A single proline sits in a loop at the binding site of this target, a bacterial thioredoxin-like fold domain-containing protein. The site also offers hydrophobic side chains from a helix and a strand, along with polar and charged loop residues. The binder is a nanobody whose three variable loops are called CDR1, CDR2 and CDR3.

Target sequence: MPRNPQFEGSVHAPEFPRDSVWLNTAKPISIRELEGKIVLLDFWTYCCINCLHVLPELKTLERKYREELVVLGVHSGKFTTEKETASIASAIDRYEIEHPVINDHDFQVWQSCGIRAWPSFTLNNPMGRIVGTHSGEGI

Starting nanobody: QVQLVESGGGLVQPRGSLRLSCAASGFTAYIKSISWYRQAPGKEREMVSTINLIGNRINYSDSVKGRFTISRDNAKNTVYLHMNSLKPEDTAVYYCNAKYRGDSPWGQGTQVTVSS

The predicted pose of the binder on its target:
């Protein structure tokens, strides 16, 4: 991702795959619907301890910036059992995740965002442009 | 950041029908459920019907079961309350309420009056 200028973004975020399975939301979410919001994608898998350490920080950010920030979980399952929608739904309940989650079992979102490790995050500006990517804990 | 607007209320004769609408605007993806409540003068607000948007579970209060139907139109971000076989006892201000990100925002209400 371009470093300068950090807030303008250089690449528009791609839309989520049309056939994606969504959890914890009443309907699928499009990148277009998120224009006007800062969007944080959280790439995680529920067996990943470092991914789970991030969840309290996400809750803090979601509460602090509830009108400006949208967090979406991108569950890119590491193991076969983690790719099952029912297993992800159980993890969402166990960890009290309030934001929508997409089941990225085929790693389509992962690859389109250039992700290489768990946890990773992308940040989109209100114009839908990717302005940052970060890997590792500590957001 | 979610607003709810009710519409469709009015004056109707007994055994008549009305359809109430609850239109949601703002970022609606976080809405977990939409409920209809009503409040008659001098009484506490009471639940009428709930639709859970995640699992499509529907509940009705005993007083309206069999007469009222709740439904949704996701494309319009709207939940409907179809009220049939209306009785004078159904006279109230009807409110919609959402479960949203730990909040429970309310609409402004719409008056339903069932008169003889």
């Amino acid at each position: 991702m371009p470093r300068n200028p950090q807030f303008e973004g250089s690449v528009h975020a791609p839309e989520f795959p049309r056939d994606s399975v969504w959890l914890n939301t009443a309907k699928p979410i499009s990148i277009r619907e998120l224009e006007g919001k800062i969007v944080l994608l959280d790439f995680w898998t529920y067996c990943c301890i470092n991914c789970l350490h991030v969840l309290p920080e996400l809750k803090t950010l979601e509460r602090k910036y509830r009108e400006e920030l949208v967090v979406l979980g991108v569950h890119s399952g590491k193991f076969t059992t983690e790719k099952e929608t029912a297993s992800i739904a159980s993890a969402i309940d166990r960890y009290e995740i309030e934001h929508p989650v997409i089941n990225d079992h085929d790693f389509q979102v992962w690859q389109s965002c250039g992700i290489r490790a768990w946890p990773s995050f992308t940040l989109n500006n209100p114009m839908g442009r990717i302005v940052g990517t970060h890997s590792g804990e500590g957001i | 950041q979610v607003q709810l607007v009710e519409s469709g209320g009015g004056l109707v004769q007994p055994r008549g029908s009305l359809r109430l609408s609850c239109a949601a605007s703002g970022f609606t993806a976080y809405i977990k459920s939409i409920s209809w409540y009503r409040q008659a003068p001098g009484k506490e607000r009471e639940m009428v019907s709930t639709i859970n948007l995640i699992g499509n579970r529907i509940n009705y209060s005993d007083s309206v079961k069999g007469r009222f139907t709740i439904s949704r139109d996701n494309a319009k971000n709207t939940v409907y309350l179809h009220m049939n076989s209306l009785k004078p006892e159904d006279t109230a201000v009807y409110y919609c309420n959402a479960k949203y990100r730990g909040d429970s925002p309310w609409g402004q209400g719409t008056q339903v009056t069932v008169s003889s």

Every structure here is predicted, and every binding outcome is inferred from those structures, never measured. Each variant makes replacements in the working design, the best nanobody so far.

## Variant 1

With Y to I at position 30 and L to Y at position 53, does the variant retain, exceed or fall short of the starting binding?

Result: It is predicted to fall far short. In CDR1, Y30 lies against target V70, H99 and P100 and hydrogen-bonds to the V71 backbone, which isoleucine's side chain cannot do. In CDR2, L53 touches target A26. The variant has no reliable pose, and neither replacement can be blamed alone.

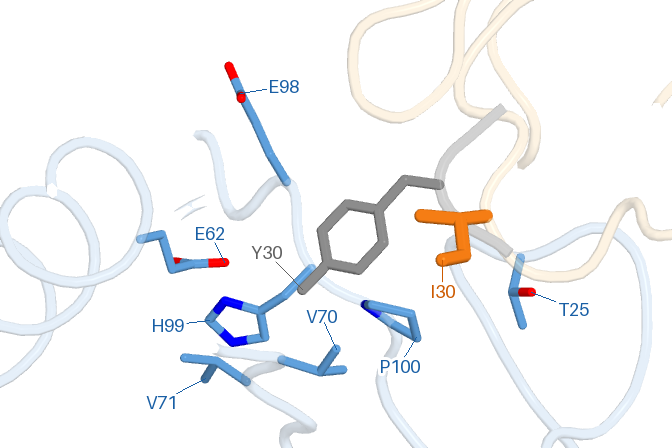
Y to I at position 30 near target V70, V71 and P100, with the old side chain gray, the new one orange and target residues blue. Here and below, any dashes link polar atoms that lie close in one sampled model; the text goes by what most predictions agree on, which may be fewer bonds.

## Variant 2

Are I to P at position 54 and R to T at position 101 positive, negative or null for affinity?

Result: Strongly negative, by prediction. I54 rests on target N24 and T25, while R101 in CDR3 forms a salt bridge with target E62. Proline restricts the backbone and threonine removes the charge, so either might explain why no dependable pose emerges.

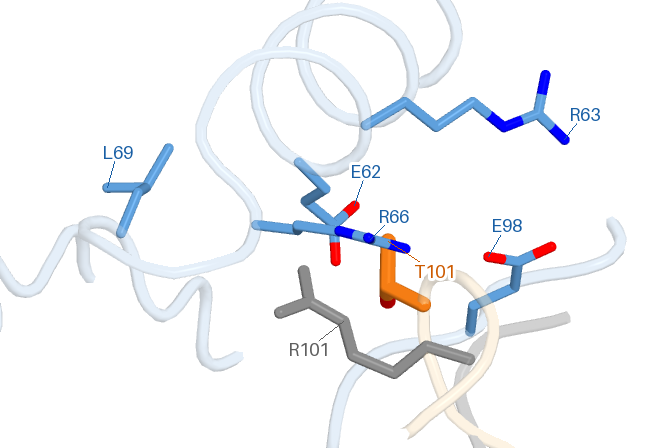
R to T at position 101 near target E62 and R66.

## Variant 3

Where does A to F at position 29 stand relative to the working design?

Result: Behind it in predicted binding. A29 makes a backbone hydrogen bond to target T25 and touches target I29. Phenylalanine is much larger, but without a trustworthy pose, the contacts cannot explain the loss.

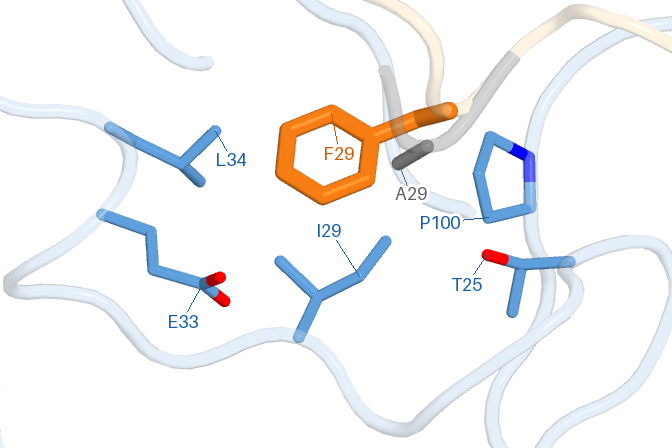
A to F at position 29 near target T25, I29 and L34.

## Variant 4

Do T to L at position 28 and L to V at position 53 maintain, raise or lower binding?

Result: They lower predicted binding. T28 only grazes target K27, and L53 meets target A26. Losing threonine's hydroxyl or leucine's reach could matter, though the variant's placement is too uncertain to tell.

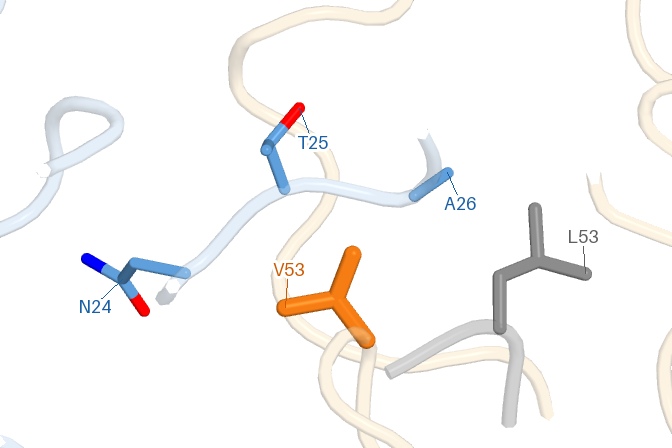
L to V at position 53 near target N24, T25 and A26.

## Variant 5

How would you rate F to H at position 27 with D to Y at position 103?

Result: Most likely negative for predicted affinity. F27 covers hydrophobic target L34 and V70, and D103 pairs with target R66. Histidine is more polar than phenylalanine, and tyrosine lacks aspartate's charge. No firm pose shows which matters.

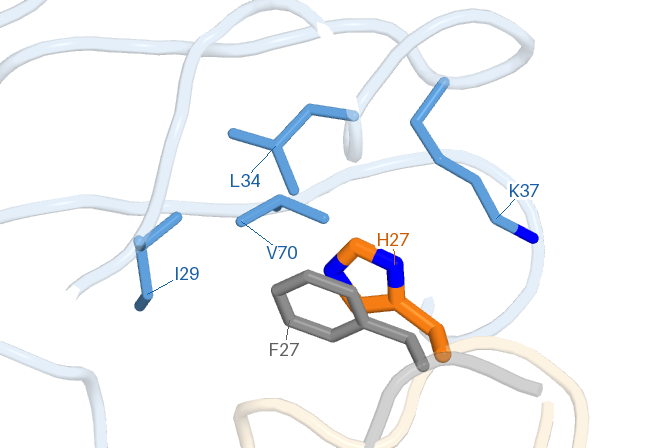
F to H at position 27 near target L34, K37 and V70.

## Variant 6

Where does Y to H at position 30 place the nanobody?

Result: Far behind the working design in predicted binding, with no convincing pose. Histidine keeps a ring but is shorter, so it probably cannot both cover target P100 and reach the target V71 backbone.

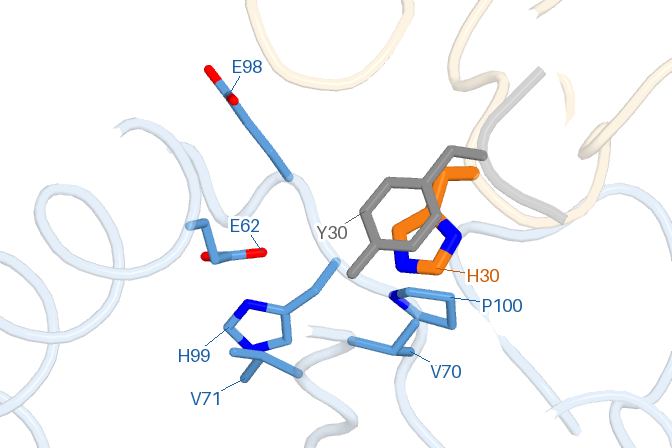
Y to H at position 30 near target V71, H99 and P100.

## Variant 7

Does T to Y at position 28 retain, exceed or fall short of the working design's binding?

Result: It is predicted to exceed it. Where threonine merely brushes target K27, tyrosine lies against both A26 and K27. Binder A29 also gains a backbone-to-backbone hydrogen bond with target A26, suggesting that the broad ring helps seat CDR1. Y28 is carried forward.

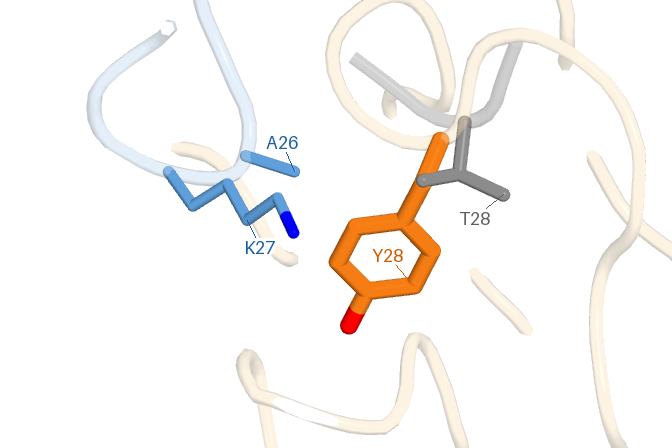
T to Y at position 28 near target A26 and K27.

## Variant 8

Are A to F at position 29 and I to T at position 58 positive, negative or null?

Result: Strongly negative for predicted affinity. A29 now holds target T25 and A26 through backbone hydrogen bonds, while I58 has no lasting target contact. The variant cannot be placed reliably, leaving the cause open.

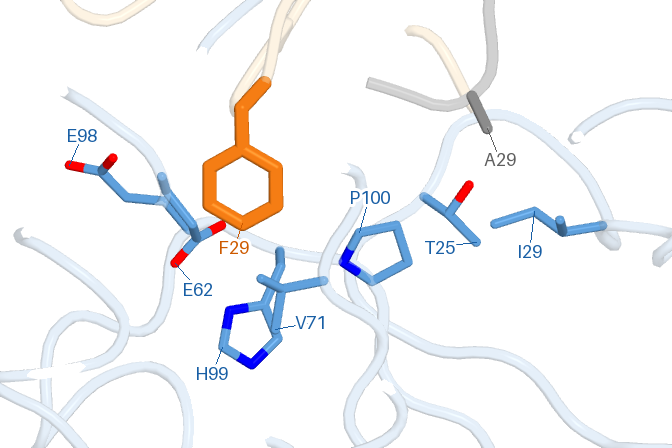
A to F at position 29, laid onto the earlier design's pose, near target T25, I29 and P100.

## Variant 9

Where does A to F at position 29 stand when paired with G to N at position 55?

Result: Far ahead of the working design in predicted binding. F29 keeps alanine's backbone bonds and extends its packing from target I29 to L34 and P100, a hydrophobic patch suited to a ring. Neither glycine nor asparagine at 55 steadily contacts the target.

Since F29 also appears in two losing variants, its value seems to depend on context, perhaps on N55 shaping CDR2. Both replacements are carried forward.

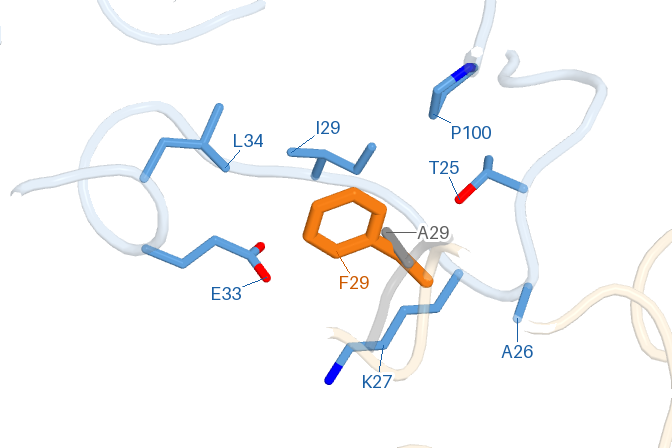
A to F at position 29 near target I29, L34 and P100.

## Variant 10

Do Y to G at position 28 and I to N at position 31 maintain, raise or lower binding?

Result: Predicted binding drops sharply, and no clear pose remains. Glycine removes the ring lying on target A26 and K27 and may loosen CDR1. I31 only skims target A26, but its replacement could contribute too.

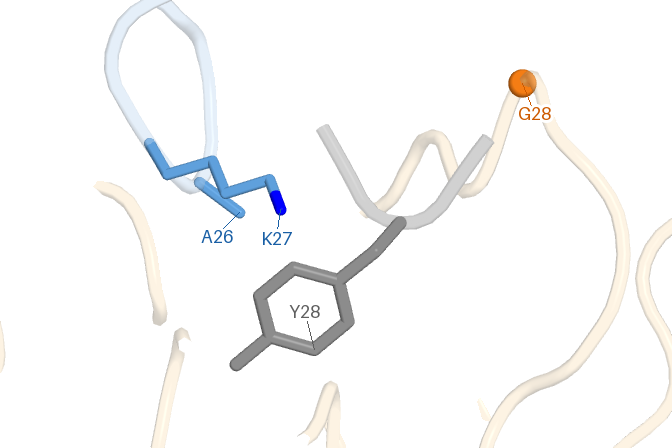
Y to G at position 28, laid onto the earlier design's pose, near target A26 and K27.

## Variant 11

How would you rate I to F at position 31?

Result: Most likely negative for predicted affinity. Like isoleucine, phenylalanine hardly reaches target A26, so the extra bulk adds no packing. Meanwhile, binder K32 loses its hydrogen bond to target N24.

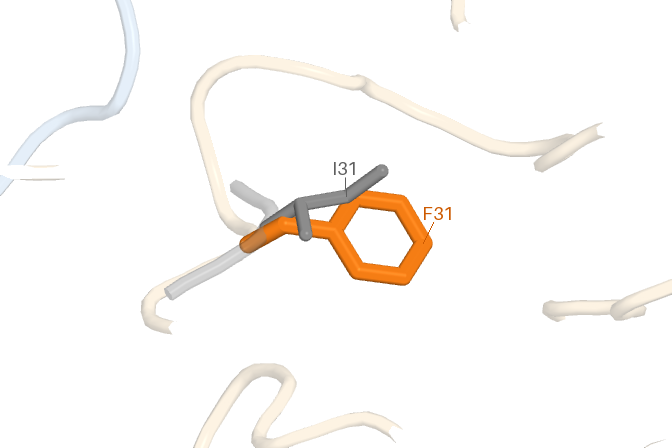
I to F at position 31, with no target residue close enough to be drawn.

## Variant 12

Where do I to Y at position 54 and D to Y at position 103 leave the nanobody?

Result: Ahead of the working design in predicted binding. Y54 keeps isoleucine's contacts with target N24 and T25 and adds A26. Y103 gives up the salt bridge to target R66 and scarcely touches it. A backbone hydrogen bond from binder Q1 to target E67 also goes, as does binder K32's bond to target N24. The wider packing plausibly outweighs these losses, and both replacements are carried forward.

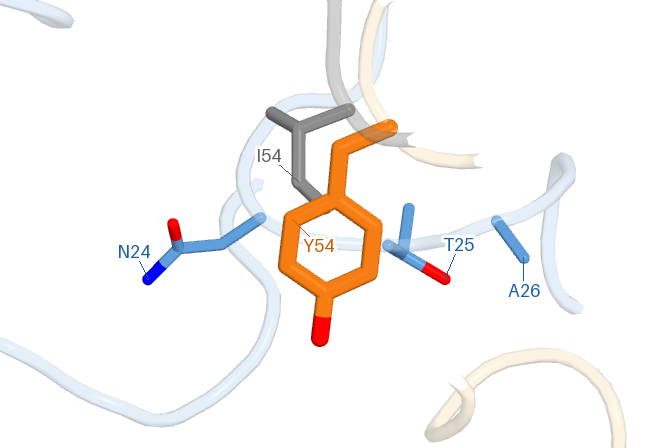
I to Y at position 54 near target N24, T25 and A26.

## Variant 13

Does F to L at position 29 retain, exceed or fall short of the working design's binding?

Result: It is predicted to fall far short. Leucine preserves the backbone bonds and touches target K27 and I29, but loses E33, L34 and P100. Hydrophobic character alone seems insufficient without the ring's reach.

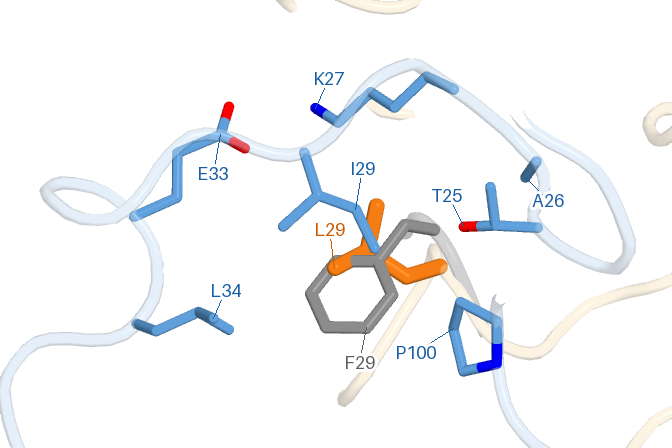
F to L at position 29 near target I29, E33, L34 and P100.

## Variant 14

Are Y to S at position 54 and I to T at position 58 positive, negative or null?

Result: Strongly negative for predicted affinity. Serine only brushes target N24 and T25 and misses A26, although binder K32 regains its bond to target N24. Lost packing is a likely cause. Position 58 stays off the interface, yet both variants containing T58 fare badly, so an indirect cost is possible.

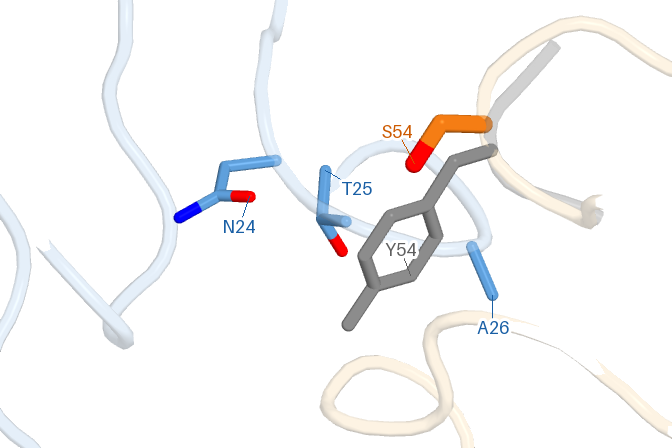
Y to S at position 54 near target N24, T25 and A26.

## Variant 15

Where does the variant with Y to V at position 30 and I to Y at position 31 stand?

Result: Far behind the working design in predicted binding. Y30's packing against target P100 disappears, and neither new side chain keeps a steady contact. Binder Y28 also loses target K27, suggesting that the disturbance spreads along CDR1 despite some new contacts elsewhere.

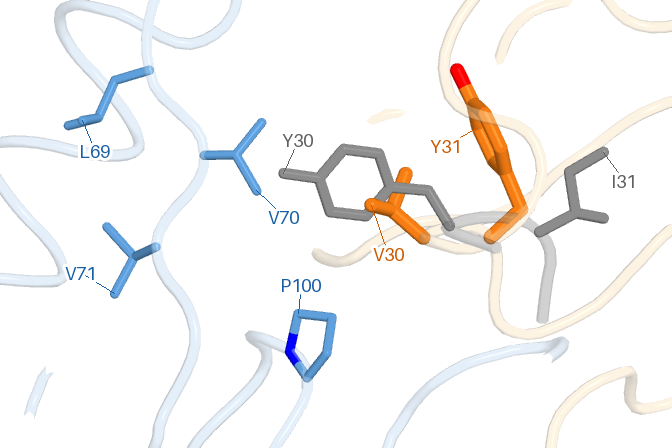
Y to V at position 30 and I to Y at position 31 near target V70, V71 and P100.

## Variant 16

Does R to Y at position 101 maintain, raise or lower binding?

Result: It greatly lowers predicted binding. R101 hydrogen-bonds to the backbone of target R66, despite their like charges. Tyrosine removes that repulsion, makes a backbone bond to target R66 and rests against R66 and E98. These contacts do not explain the loss, though arginine's charge may suit nearby target E62 and E98.

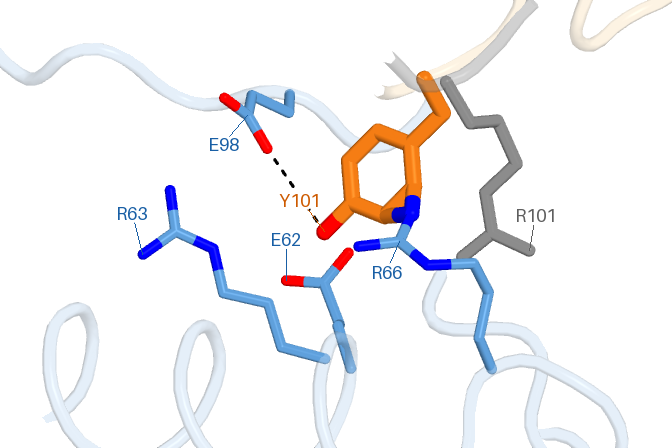
R to Y at position 101 near target E62, R66 and E98.

## Variant 17

How would you rate L to I at position 53 with Y to I at position 54?

Result: Strongly negative for predicted affinity. I53 still meets target A26, but I54 reaches only N24 and T25. Binder F29 loses target P100 and its backbone bond with A26. Binder Y30 gains hydrogen bonds to target E62 and V71, apparently too little compensation.

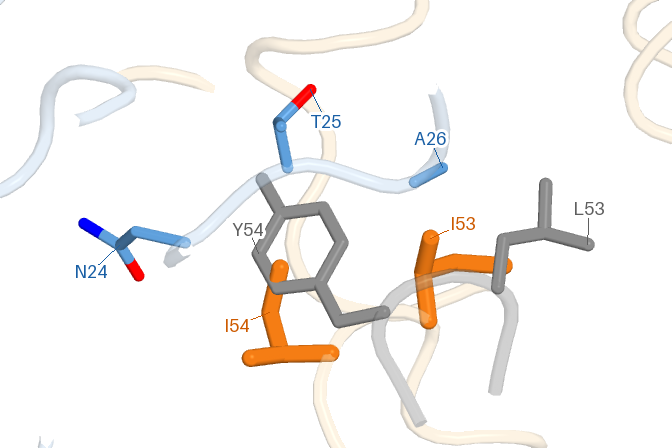
Y to I at position 54 and L to I at position 53 near target N24, T25 and A26.

## What the target favors

The best design is variant 12, far ahead of the start in predicted binding and with a confidently modelled interface. It carries Y28, F29, Y54, N55 and Y103.

Final nanobody: QVQLVESGGGLVQPRGSLRLSCAASGFYFYIKSISWYRQAPGKEREMVSTINLYNNRINYSDSVKGRFTISRDNAKNTVYLHMNSLKPEDTAVYYCNAKYRGYSPWGQGTQVTVSS

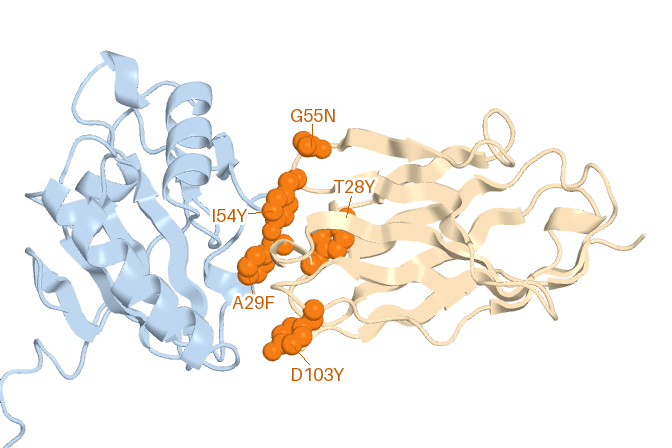
The final complex, with the target pale blue, the binder pale orange and side chains that differ from the start as orange spheres.

The predictions favor an aromatic CDR1: F27 against target L34 and K37, Y28 along A26 and K27, F29 across I29, E33, L34 and P100, and Y30 on P100. F29 succeeds only in designs that also hold Y28 and N55, and neither N55 nor Y103 is tested alone.

They also favor binder L53 and a broad ring at 54 over the target's N24 to A26 loop, with arginine kept at binder position 101. They disfavor smaller side chains at binder positions 28, 29, 30 and 54 in this design, a ring at 31, and possibly threonine at 58. Added bulk appears most useful where it reaches more target surface while preserving the backbone hydrogen bonds to target T25 and A26.